# Antibody swaps against a hemerythrin-like domain-containing protein

The target is a hemerythrin-like domain-containing protein from Rhodocyclales.

Target sequence: MDSTHREFVDQAVAVGKASDTEFPALFAALVEHTRQHFEHENELMRTYDFPARAEHEHEHQRILDEMDHLAQRVANGRIGMARAYVEGVPIWFANHLATMDTDLAAYLKRQRG

Starting antibody Fv, numbered sequentially along each chain: VH: EVQLVESGPSLVKPSQTLSLTCSVTGDSITKGYWNWIRKFPGNKLEFMGYIKEFGSTFYKPSLKSRISITRDTSKNQYFLQLNSVTAEDTATYYCARSNSRFILLWGAFDYWGQGTSVTVSS VL: DIQMTQTTSSLSASLGDGITISCRASQDIHKFLNWYQQKPDGTVKLLIYYSQFLYSGVPSRFSGSGSGTDYSLTISNLEQEDIATYFCQQRLQLPWTFGGGTKLEIK

A model of the two together, with the target as the first chain:
């Protein structure tokens, strides 16, 4: 898992501990932080012509689309689904996406060496 | 409306290859995850594997040496091949779509075919 | 593989009753649990995902709860159409695994 995805997971865990009063602002910050980090990673993949770039960018867009939909619910006062999301995301990443993130990191290290 | 329909032989001899087709309407098999699940006599369900939107596959480890899941995107169909069958492969076989758009729904089988009964017997 | 156990293989209940179906995982599955309904004609539908959320079109008399290793499906105000077998499924780790099913009959 690269540093962008690790930071996403760590921030999601922290947001999951937030009070109901704090949650909307912390979730909005998570969305914006995630968007910025995914754009940086997408630029790296383009710069180094990463072979699995299309699949990684599709994964990034899927996550951002989900977060945008949840942000709309949060803005309307419905935080339950967003709370379940930030609770589940660290577990999901631990079990499902590690191989792709590891492939990108290994590829980038090979390009530097 | 998404619909999945299984087709193939209802009787297969031991040591032969079981070949099944899932025909999909109402959605493109180039999106999401397309699964095979079977139900044994006695009601035990077993997830067998999937093919997903970029053509990559996952197979249950105990089946990996005998199973192949492929697709024909022009016909919107995907296929199961199970080699070297025995009587223990007698089951009702289902194709099913699993959702890949929402992490909390990921891996849930939201559309199922009606199932096709397959008996392995000489 | 994660083992899923539904210790009750069948239940009988009357129309209008409430019932609860239990499911236990061999390890913590962190609410990554789904419930399915298989009608006598063989059709299968998703009812509940992530332990608690109703799938689109599922009546509100269905509800799910649980965490860790212990999960439940509750059906209130039973109707004739609820005659079915109910399966839990974990989706924490591949391969996905199912409980043995609980058959509901209306007496």
């Amino acid at each position: 898992m690269d540093s962008t995805h690790r930071e996403f997971v760590d921030q999601a865990v922290a947001v999951g501990k937030a009070s109901d009063t704090e949650f909307p602002a912390l979730f909005a910050a998570l969305v914006e932080h995630t968007r910025q980090h995914f754009e940086h990673e997408n630029e790296l993949m383009r710069t180094y012509d990463f072979p699995a770039r299309a699949e990684h960018e599709h994964e990034h867009q899927r996550i951002l689309d989900e977060m945008d939909h949840l942000a709309q619910r949060v803005a309307n006062g419905r935080i339950g689904m967003a709370r379940a999301y930030v609770e589940g995301v660290p577990i999901w990443f631990a079990n499902h996406l590690a191989t792709m993130d590891t492939d990108l990191a290994a590829y980038l290290k090979r390009q530097r060496g | 409306e998404v619909q999945l329909v299984e087709s193939g032989p209802s009787l297969v001899k031991p040591s032969q290859t079981l070949s099944l087709t899932c025909s999909v309407t109402g959605d493109s098999i180039t999106k999401g995850y397309w699964n095979w699940i079977r139900k044994f006599p006695g009601n035990k369900l077993e997830f067998m594997g999937y093919i997903k939107e970029f053509g990559s596959t996952f197979y249950k480890p105990s089946l990996k040496s005998r199973i192949s899941i492929t697709r024909d995107t022009s016909k919107n169909q995907y296929f199961l091949q199970l080699n070297s069958v025995t009587a223990e492969d007698t089951a009702t076989y289902y194709c099913a779509r699993s959702n890949s758009r929402f992490i909390l729904l990921w891996g849930a089988f939201d559309y199922w075919g009606q199932g096709t009964s397959v008996t392995v017997s000489s | 593989d994660i083992q899923m156990t539904q210790t009750t293989s069948s239940l009988s209940a009357s129309l209008g009753d409430g019932i609860t179906i239990s499911c236990r995982a061999s390890q913590d599955i962190h609410k990554f649990l789904n419930w399915y309904q298989q009608k006598p004609d063989g059709t299968v539908k998703l009812l509940i995902y992530y332990s608690q959320f109703l799938y689109s079109g599922v009546p509100s008399r269905f509800s799910g709860s649980g965490s860790g290793t212990d999960y439940s499906l509750t059906i209130s105000n039973l109707e004739q159409e609820d005659i079915a077998t109910y399966f839990c499924q974990q989706r924490l780790q591949l391969p996905w695994t199912f409980g043995g099913g609980t058959k509901l009959e209306i007496k």

All structures and binding effects described here are predicted by computation, not measured.

## VH phenylalanine 102 to serine and tryptophan 106 to glutamate

Both swaps remove aromatic rings from CDR-H3. VH Phe102 rests against target Glu66, Leu70, Met81 and Tyr85, with a backbone hydrogen bond to Glu66. VH Trp106 lies against target Trp92 and His96.

The variant ranks higher than the start and becomes the reference, the best design so far. VH Ser102 hydrogen-bonds to target Glu66, and VH Glu106 forms a salt bridge with target Arg62. Pairing these charged target residues may outweigh the lost packing, though neither swap can be credited alone.

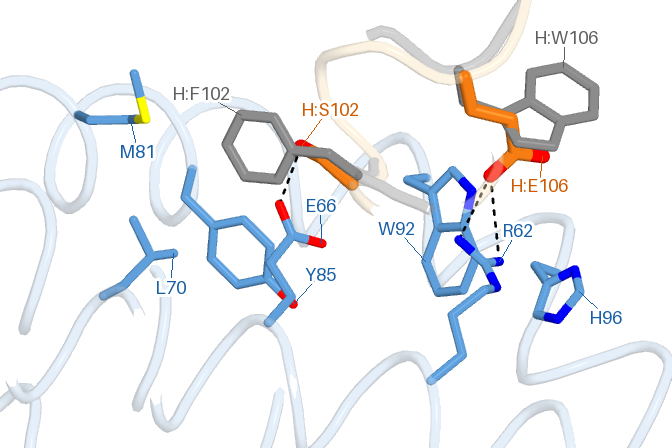
VH phenylalanine 102 to serine and tryptophan 106 to glutamate (old gray, new orange), with target Arg62, Glu66, Tyr85 and Trp92 in blue. Each close-up shows one of several predicted models, with close polar atoms joined by dashes; the text counts only contacts that most of the models share.

## VH serine 100 to aspartate; VL histidine 30 to tyrosine and phenylalanine 32 to valine

VH Ser100 makes a backbone hydrogen bond to target Arg62. In CDR-L1, VL His30 and Phe32 both touch target Ile91, and the phenylalanine also covers target Gly88.

This variant ranks far lower and is dropped. It cannot be placed reliably on the target, so no contacts explain the fall. Losing the ring over Gly88 is one possible cause.

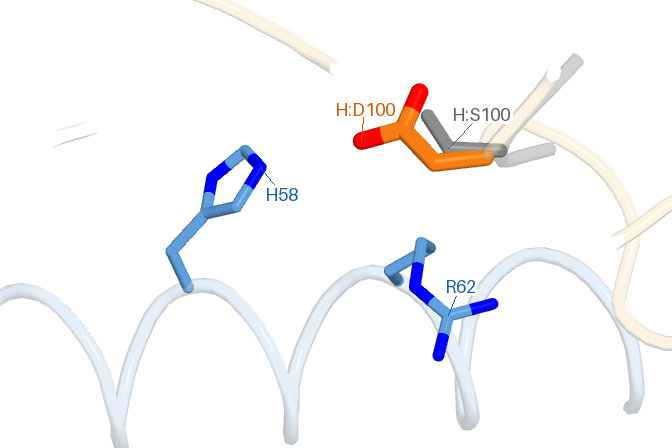
VH serine 100 to aspartate, with target His58 and Arg62.

## VH serine 56 to arginine

In CDR-H2, VH Ser56 hydrogen-bonds to target Glu55.

Predicted affinity rises with arginine, and the swap is kept. The longer side chain lies along Glu55 and forms a salt bridge with it, so complementary charge probably helps.

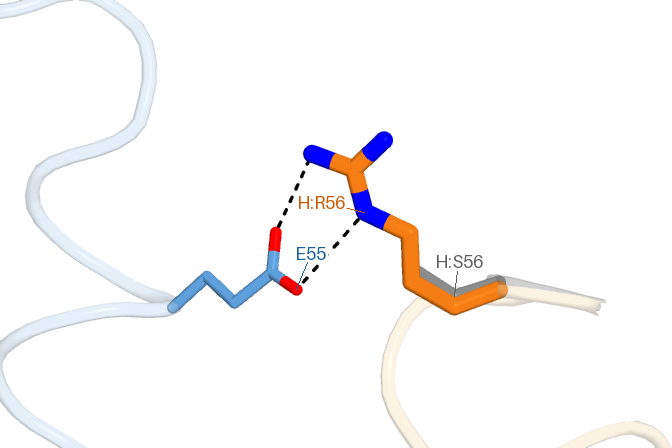
VH serine 56 to arginine, with target Glu55.

## VH lysine 31 to serine and lysine 52 to arginine; VL glutamine 52 to arginine

VH Lys52, in CDR-H2, only grazes target Glu59. Neither VH Lys31 in CDR-H1 nor VL Gln52 in CDR-L2 has a lasting target contact.

The variant ranks better, and all three swaps carry forward. VH Arg52 forms a salt bridge with Glu59 despite lying near the positive target Arg62. VL Arg52 brushes target Ala84 and Glu87, while VH Ser31 stays out of contact. The bridge is a plausible source of the gain, but it is not tested alone.

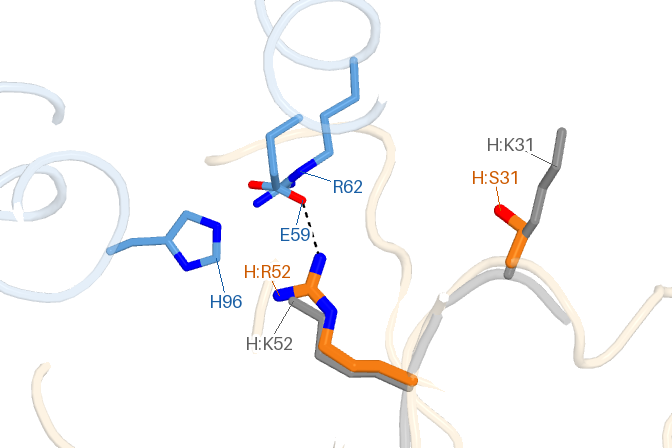
VH lysine 52 to arginine and lysine 31 to serine, with target Glu59, Arg62 and His96.

## VH arginine 52 to tyrosine and glutamate 106 to proline; VL leucine 92 to isoleucine

VH Arg52 pairs with target Glu59. VH Glu106 pairs with target Arg62 and both touches and hydrogen-bonds to target Trp92. VL Leu92, in CDR-L3, just reaches target Ile91 and Asn95.

Predicted affinity falls sharply, and the reference stands. No trustworthy pose emerges, but two salt-bridging side chains are gone, and proline may distort CDR-H3.

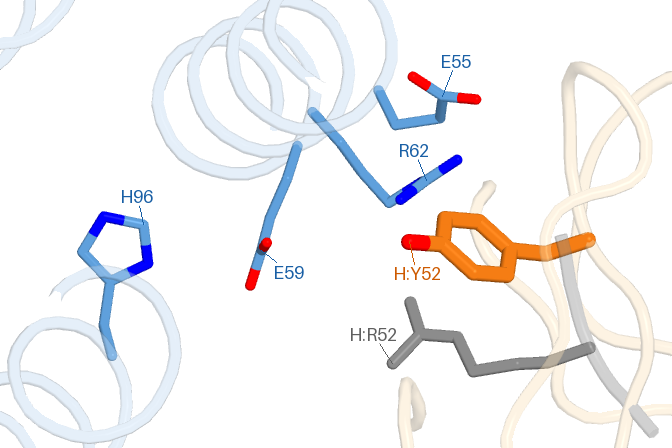
VH arginine 52 to tyrosine, with target Glu55, Glu59 and Arg62.

## VL arginine 91 to serine and leucine 92 to valine

These CDR-L3 residues make only glancing contacts, VL Arg91 with target Trp92 and VL Leu92 with target Ile91 and Asn95.

The variant is expected to be a stronger binder and becomes the reference. VL Ser91 has no steady contact, VL Val92 makes a backbone hydrogen bond to Asn95, and VH Ile103 gains contact with target Val89. Smaller side chains may let the loops settle closer.

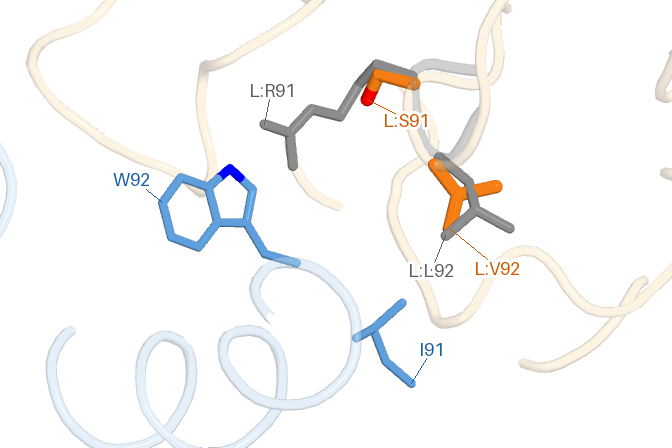
VL arginine 91 to serine and leucine 92 to valine, with target Ile91 and Trp92.

## VL tyrosine 50 to asparagine and phenylalanine 53 to tyrosine

In CDR-L2, VL Tyr50 covers target Ala84 and Gly88 and hydrogen-bonds to target Glu87. VL Phe53 rests on target Met81 and Ala84.

The pair ranks worse and is set aside. VL Tyr53 preserves the phenylalanine's contacts, but VL Asn50 hardly reaches Ala84. Alanine and glycine leave a flat patch on a helix, which probably suits a broad ring better than a short amide.

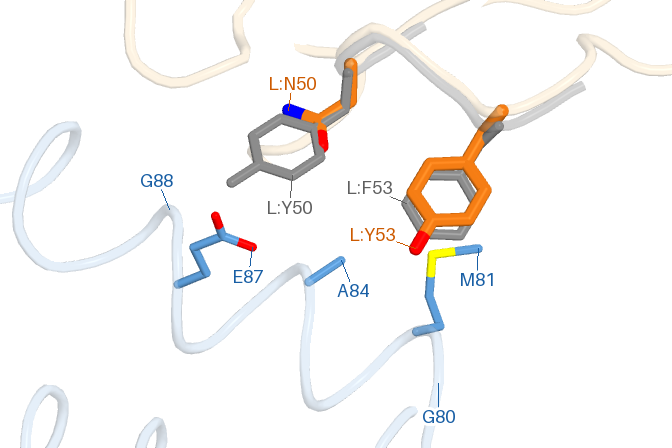
VL tyrosine 50 to asparagine and phenylalanine 53 to tyrosine, with target Met81, Ala84, Glu87 and Gly88.

## VH arginine 52 to glutamine and serine 100 to glutamine

VH Arg52 bridges to target Glu59, while VH Ser100 sits against target Arg62 and makes a backbone hydrogen bond to it.

Predicted affinity falls, so neither swap is kept. VH Gln52 hydrogen-bonds to target Glu55 instead, and VH Gln100 keeps the backbone bond but loses the packing. A neutral hydrogen bond may be a poor substitute for the salt bridge.

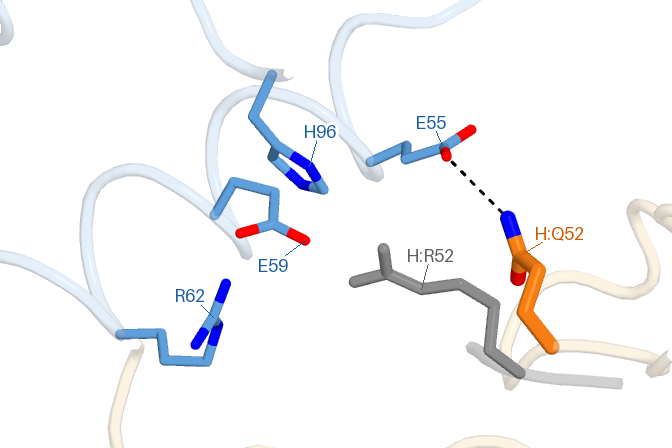
VH arginine 52 to glutamine, with target Glu55, Glu59 and Arg62.

## VH serine 102 to glycine, isoleucine 103 to threonine and glutamate 106 to glycine

VH Ser102 and the backbone of VH Ile103 hydrogen-bond to target Glu66. The isoleucine nestles against target Tyr85, Val89 and Trp92, and VH Glu106 engages target Arg62 and Trp92.

This variant ranks lower and is discarded. VH Gly102 makes a backbone hydrogen bond to Tyr85, but VH Thr103 touches only Glu66 and VH Gly106 loses contact. VL Val92 also loses its bond to target Asn95. The missing hydrophobic packing and salt bridge are likely costs, and two glycines may loosen the loop.

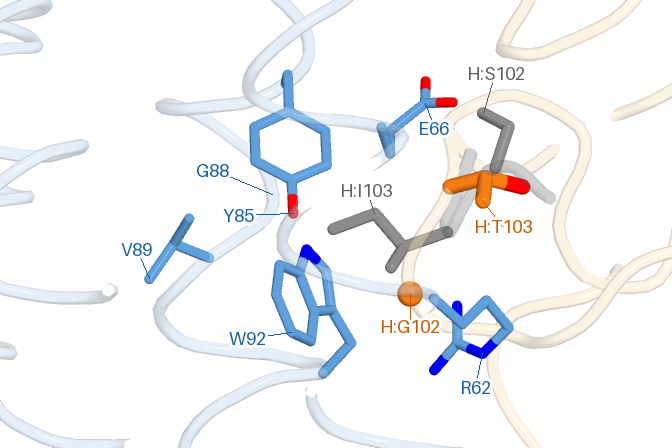
VH serine 102 to glycine and isoleucine 103 to threonine, with target Glu66, Tyr85, Val89 and Trp92.

## VH arginine 52 to leucine; VL arginine 52 to phenylalanine

In the reference both arginines form salt bridges, VH Arg52 with target Glu59 and VL Arg52 with target Glu87.

The result is expected to be a weaker binder, and the arginines stay. VH Leu52 merely skims target Glu55, as VL Phe52 does target Ala84. Hydrophobic side chains seem unable to replace the charge pairs.

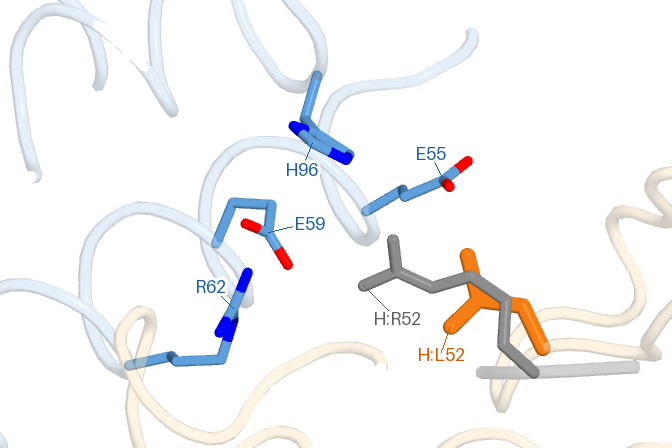
VH arginine 52 to leucine, with target Glu55, Glu59 and Arg62.

## VL tyrosine 50 to lysine and phenylalanine 53 to leucine

VL Tyr50 contacts target Ala84, Glu87 and Gly88, while VL Phe53 meets target Met81 and Ala84.

The variant ranks worse, leaving the reference unchanged. VL Leu53 keeps both partners, but VL Lys50 only hydrogen-bonds to the Ala84 backbone. Packing against target Glu87, Val89 and Trp92 is also lost elsewhere. As with asparagine, removing the ring at VL 50 is the likelier cause.

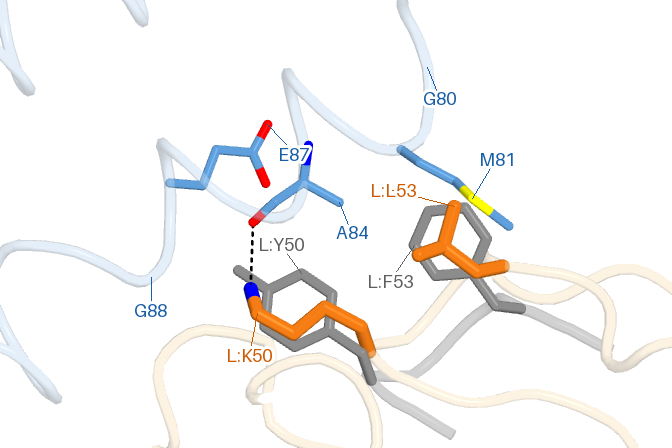
VL tyrosine 50 to lysine and phenylalanine 53 to leucine, with target Met81, Ala84, Glu87 and Gly88.

## VH arginine 56 to lysine and leucine 104 to glutamine

VH Arg56 pairs with target Glu55, and VH Leu104, in CDR-H3, lies against target Ala84 and Tyr85.

Predicted affinity falls, and the swaps are dropped. VH Lys56 retains the salt bridge, whereas VH Gln104 trades packing for a hydrogen bond to the Ala84 backbone. This patch probably prefers a nonpolar partner, although the lysine may also contribute.

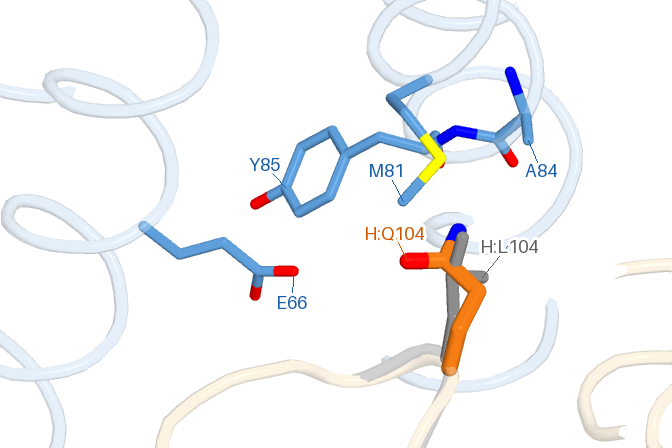
VH leucine 104 to glutamine, with target Met81, Ala84 and Tyr85.

## VH serine 102 to lysine; VL phenylalanine 53 to isoleucine

VH Ser102 hydrogen-bonds to target Glu66, and VL Phe53 touches target Met81 and Ala84.

The variant ranks about level with the reference, which is retained. VH Lys102 leans on Glu66 without forming a salt bridge, and VL Ile53 holds only Met81. Both positions appear somewhat tolerant, unless opposing effects cancel.

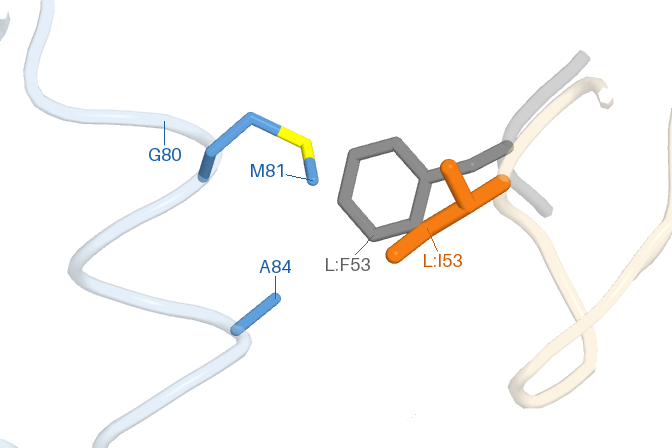
VL phenylalanine 53 to isoleucine, with target Gly80, Met81 and Ala84.

## VH glutamate 53 to lysine and serine 102 to aspartate

In CDR-H2, VH Glu53 rests on target His58 near the like-charged target Glu59. VH Ser102 hydrogen-bonds to target Glu66.

This pair ranks far worse and is rejected. VH Lys53 keeps the His58 contact and gains a salt bridge to Glu59, but VH Asp102 presses a negative charge against Glu66. That repulsion may outweigh the new bridge, though the swaps are not tested separately.

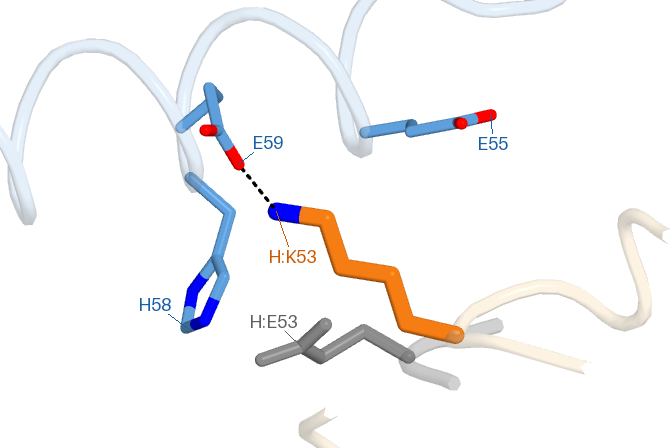
VH glutamate 53 to lysine, with target Glu55, His58 and Glu59.

## VH isoleucine 29 to valine and arginine 101 to glycine

VH Ile29, in CDR-H1, has no persistent target contact, and VH Arg101, in CDR-H3, only brushes target Glu66.

Predicted affinity is essentially unchanged, and the reference stays. The contacts remain as sparse as before, suggesting that neither side chain contributes much.

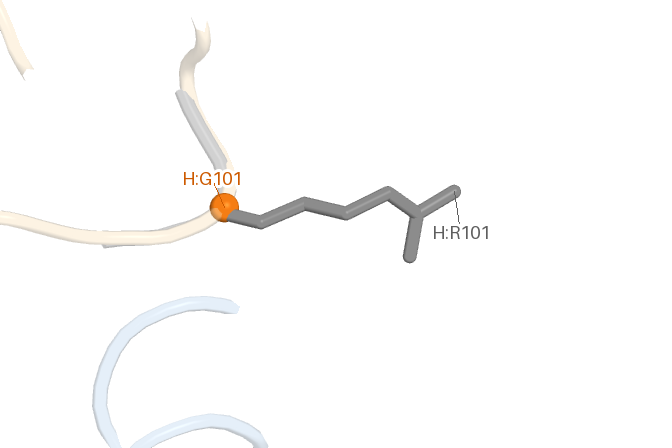
VH arginine 101 to glycine, with no target residue near enough to draw.

## The final design

The best design is the reference established by the VL 91 and 92 swaps. It carries VH Ser31, Arg52, Arg56, Ser102 and Glu106 with VL Arg52, Ser91 and Val92. It ranks far higher than the start, and its interface is predicted with confidence.

Final sequence: VH: EVQLVESGPSLVKPSQTLSLTCSVTGDSITSGYWNWIRKFPGNKLEFMGYIREFGRTFYKPSLKSRISITRDTSKNQYFLQLNSVTAEDTATYYCARSNSRSILLEGAFDYWGQGTSVTVSS VL: DIQMTQTTSSLSASLGDGITISCRASQDIHKFLNWYQQKPDGTVKLLIYYSRFLYSGVPSRFSGSGSGTDYSLTISNLEQEDIATYFCQQSVQLPWTFGGGTKLEIK

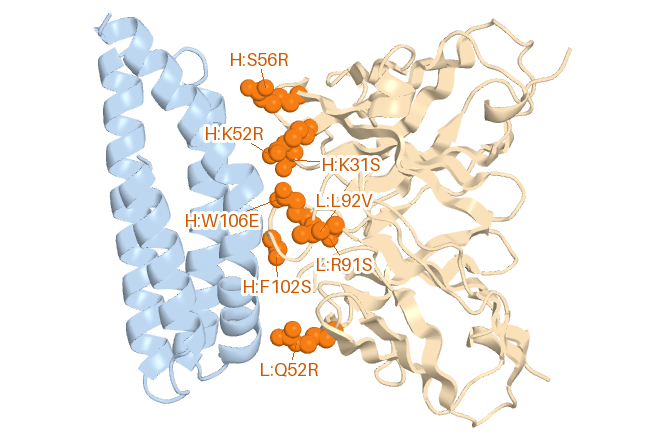
The final complex, with the target pale blue, the binder pale orange and the changed side chains as orange spheres.

## What this target wants from a binder

The predictions favor nonpolar contacts along the target helix bearing Ala84, Tyr85, Gly88, Val89 and Trp92. These come from aliphatic side chains at VH 103 and 104 and a tyrosine at VL 50. Rings at VL 30 and 32 cover target Ile91, while VL 53 seems to accept more than one hydrophobic shape against target Met81.

Around this patch, they favor matched charges: arginines at VH 56, VH 52 and VL 52 for target Glu55, Glu59 and Glu87 respectively, and glutamate at VH 106 for target Arg62. Serines at VH 100 and 102 and small residues at VL 91 and 92 complete the preferred pattern.

They disfavor an acid beside target Glu66, polar replacements at VH 103 and 104, loss of the VL 50 ring and neutral replacements for the salt-bridging residues. Only VH Arg56 is tested alone, so the other preferences are inferred from combined swaps.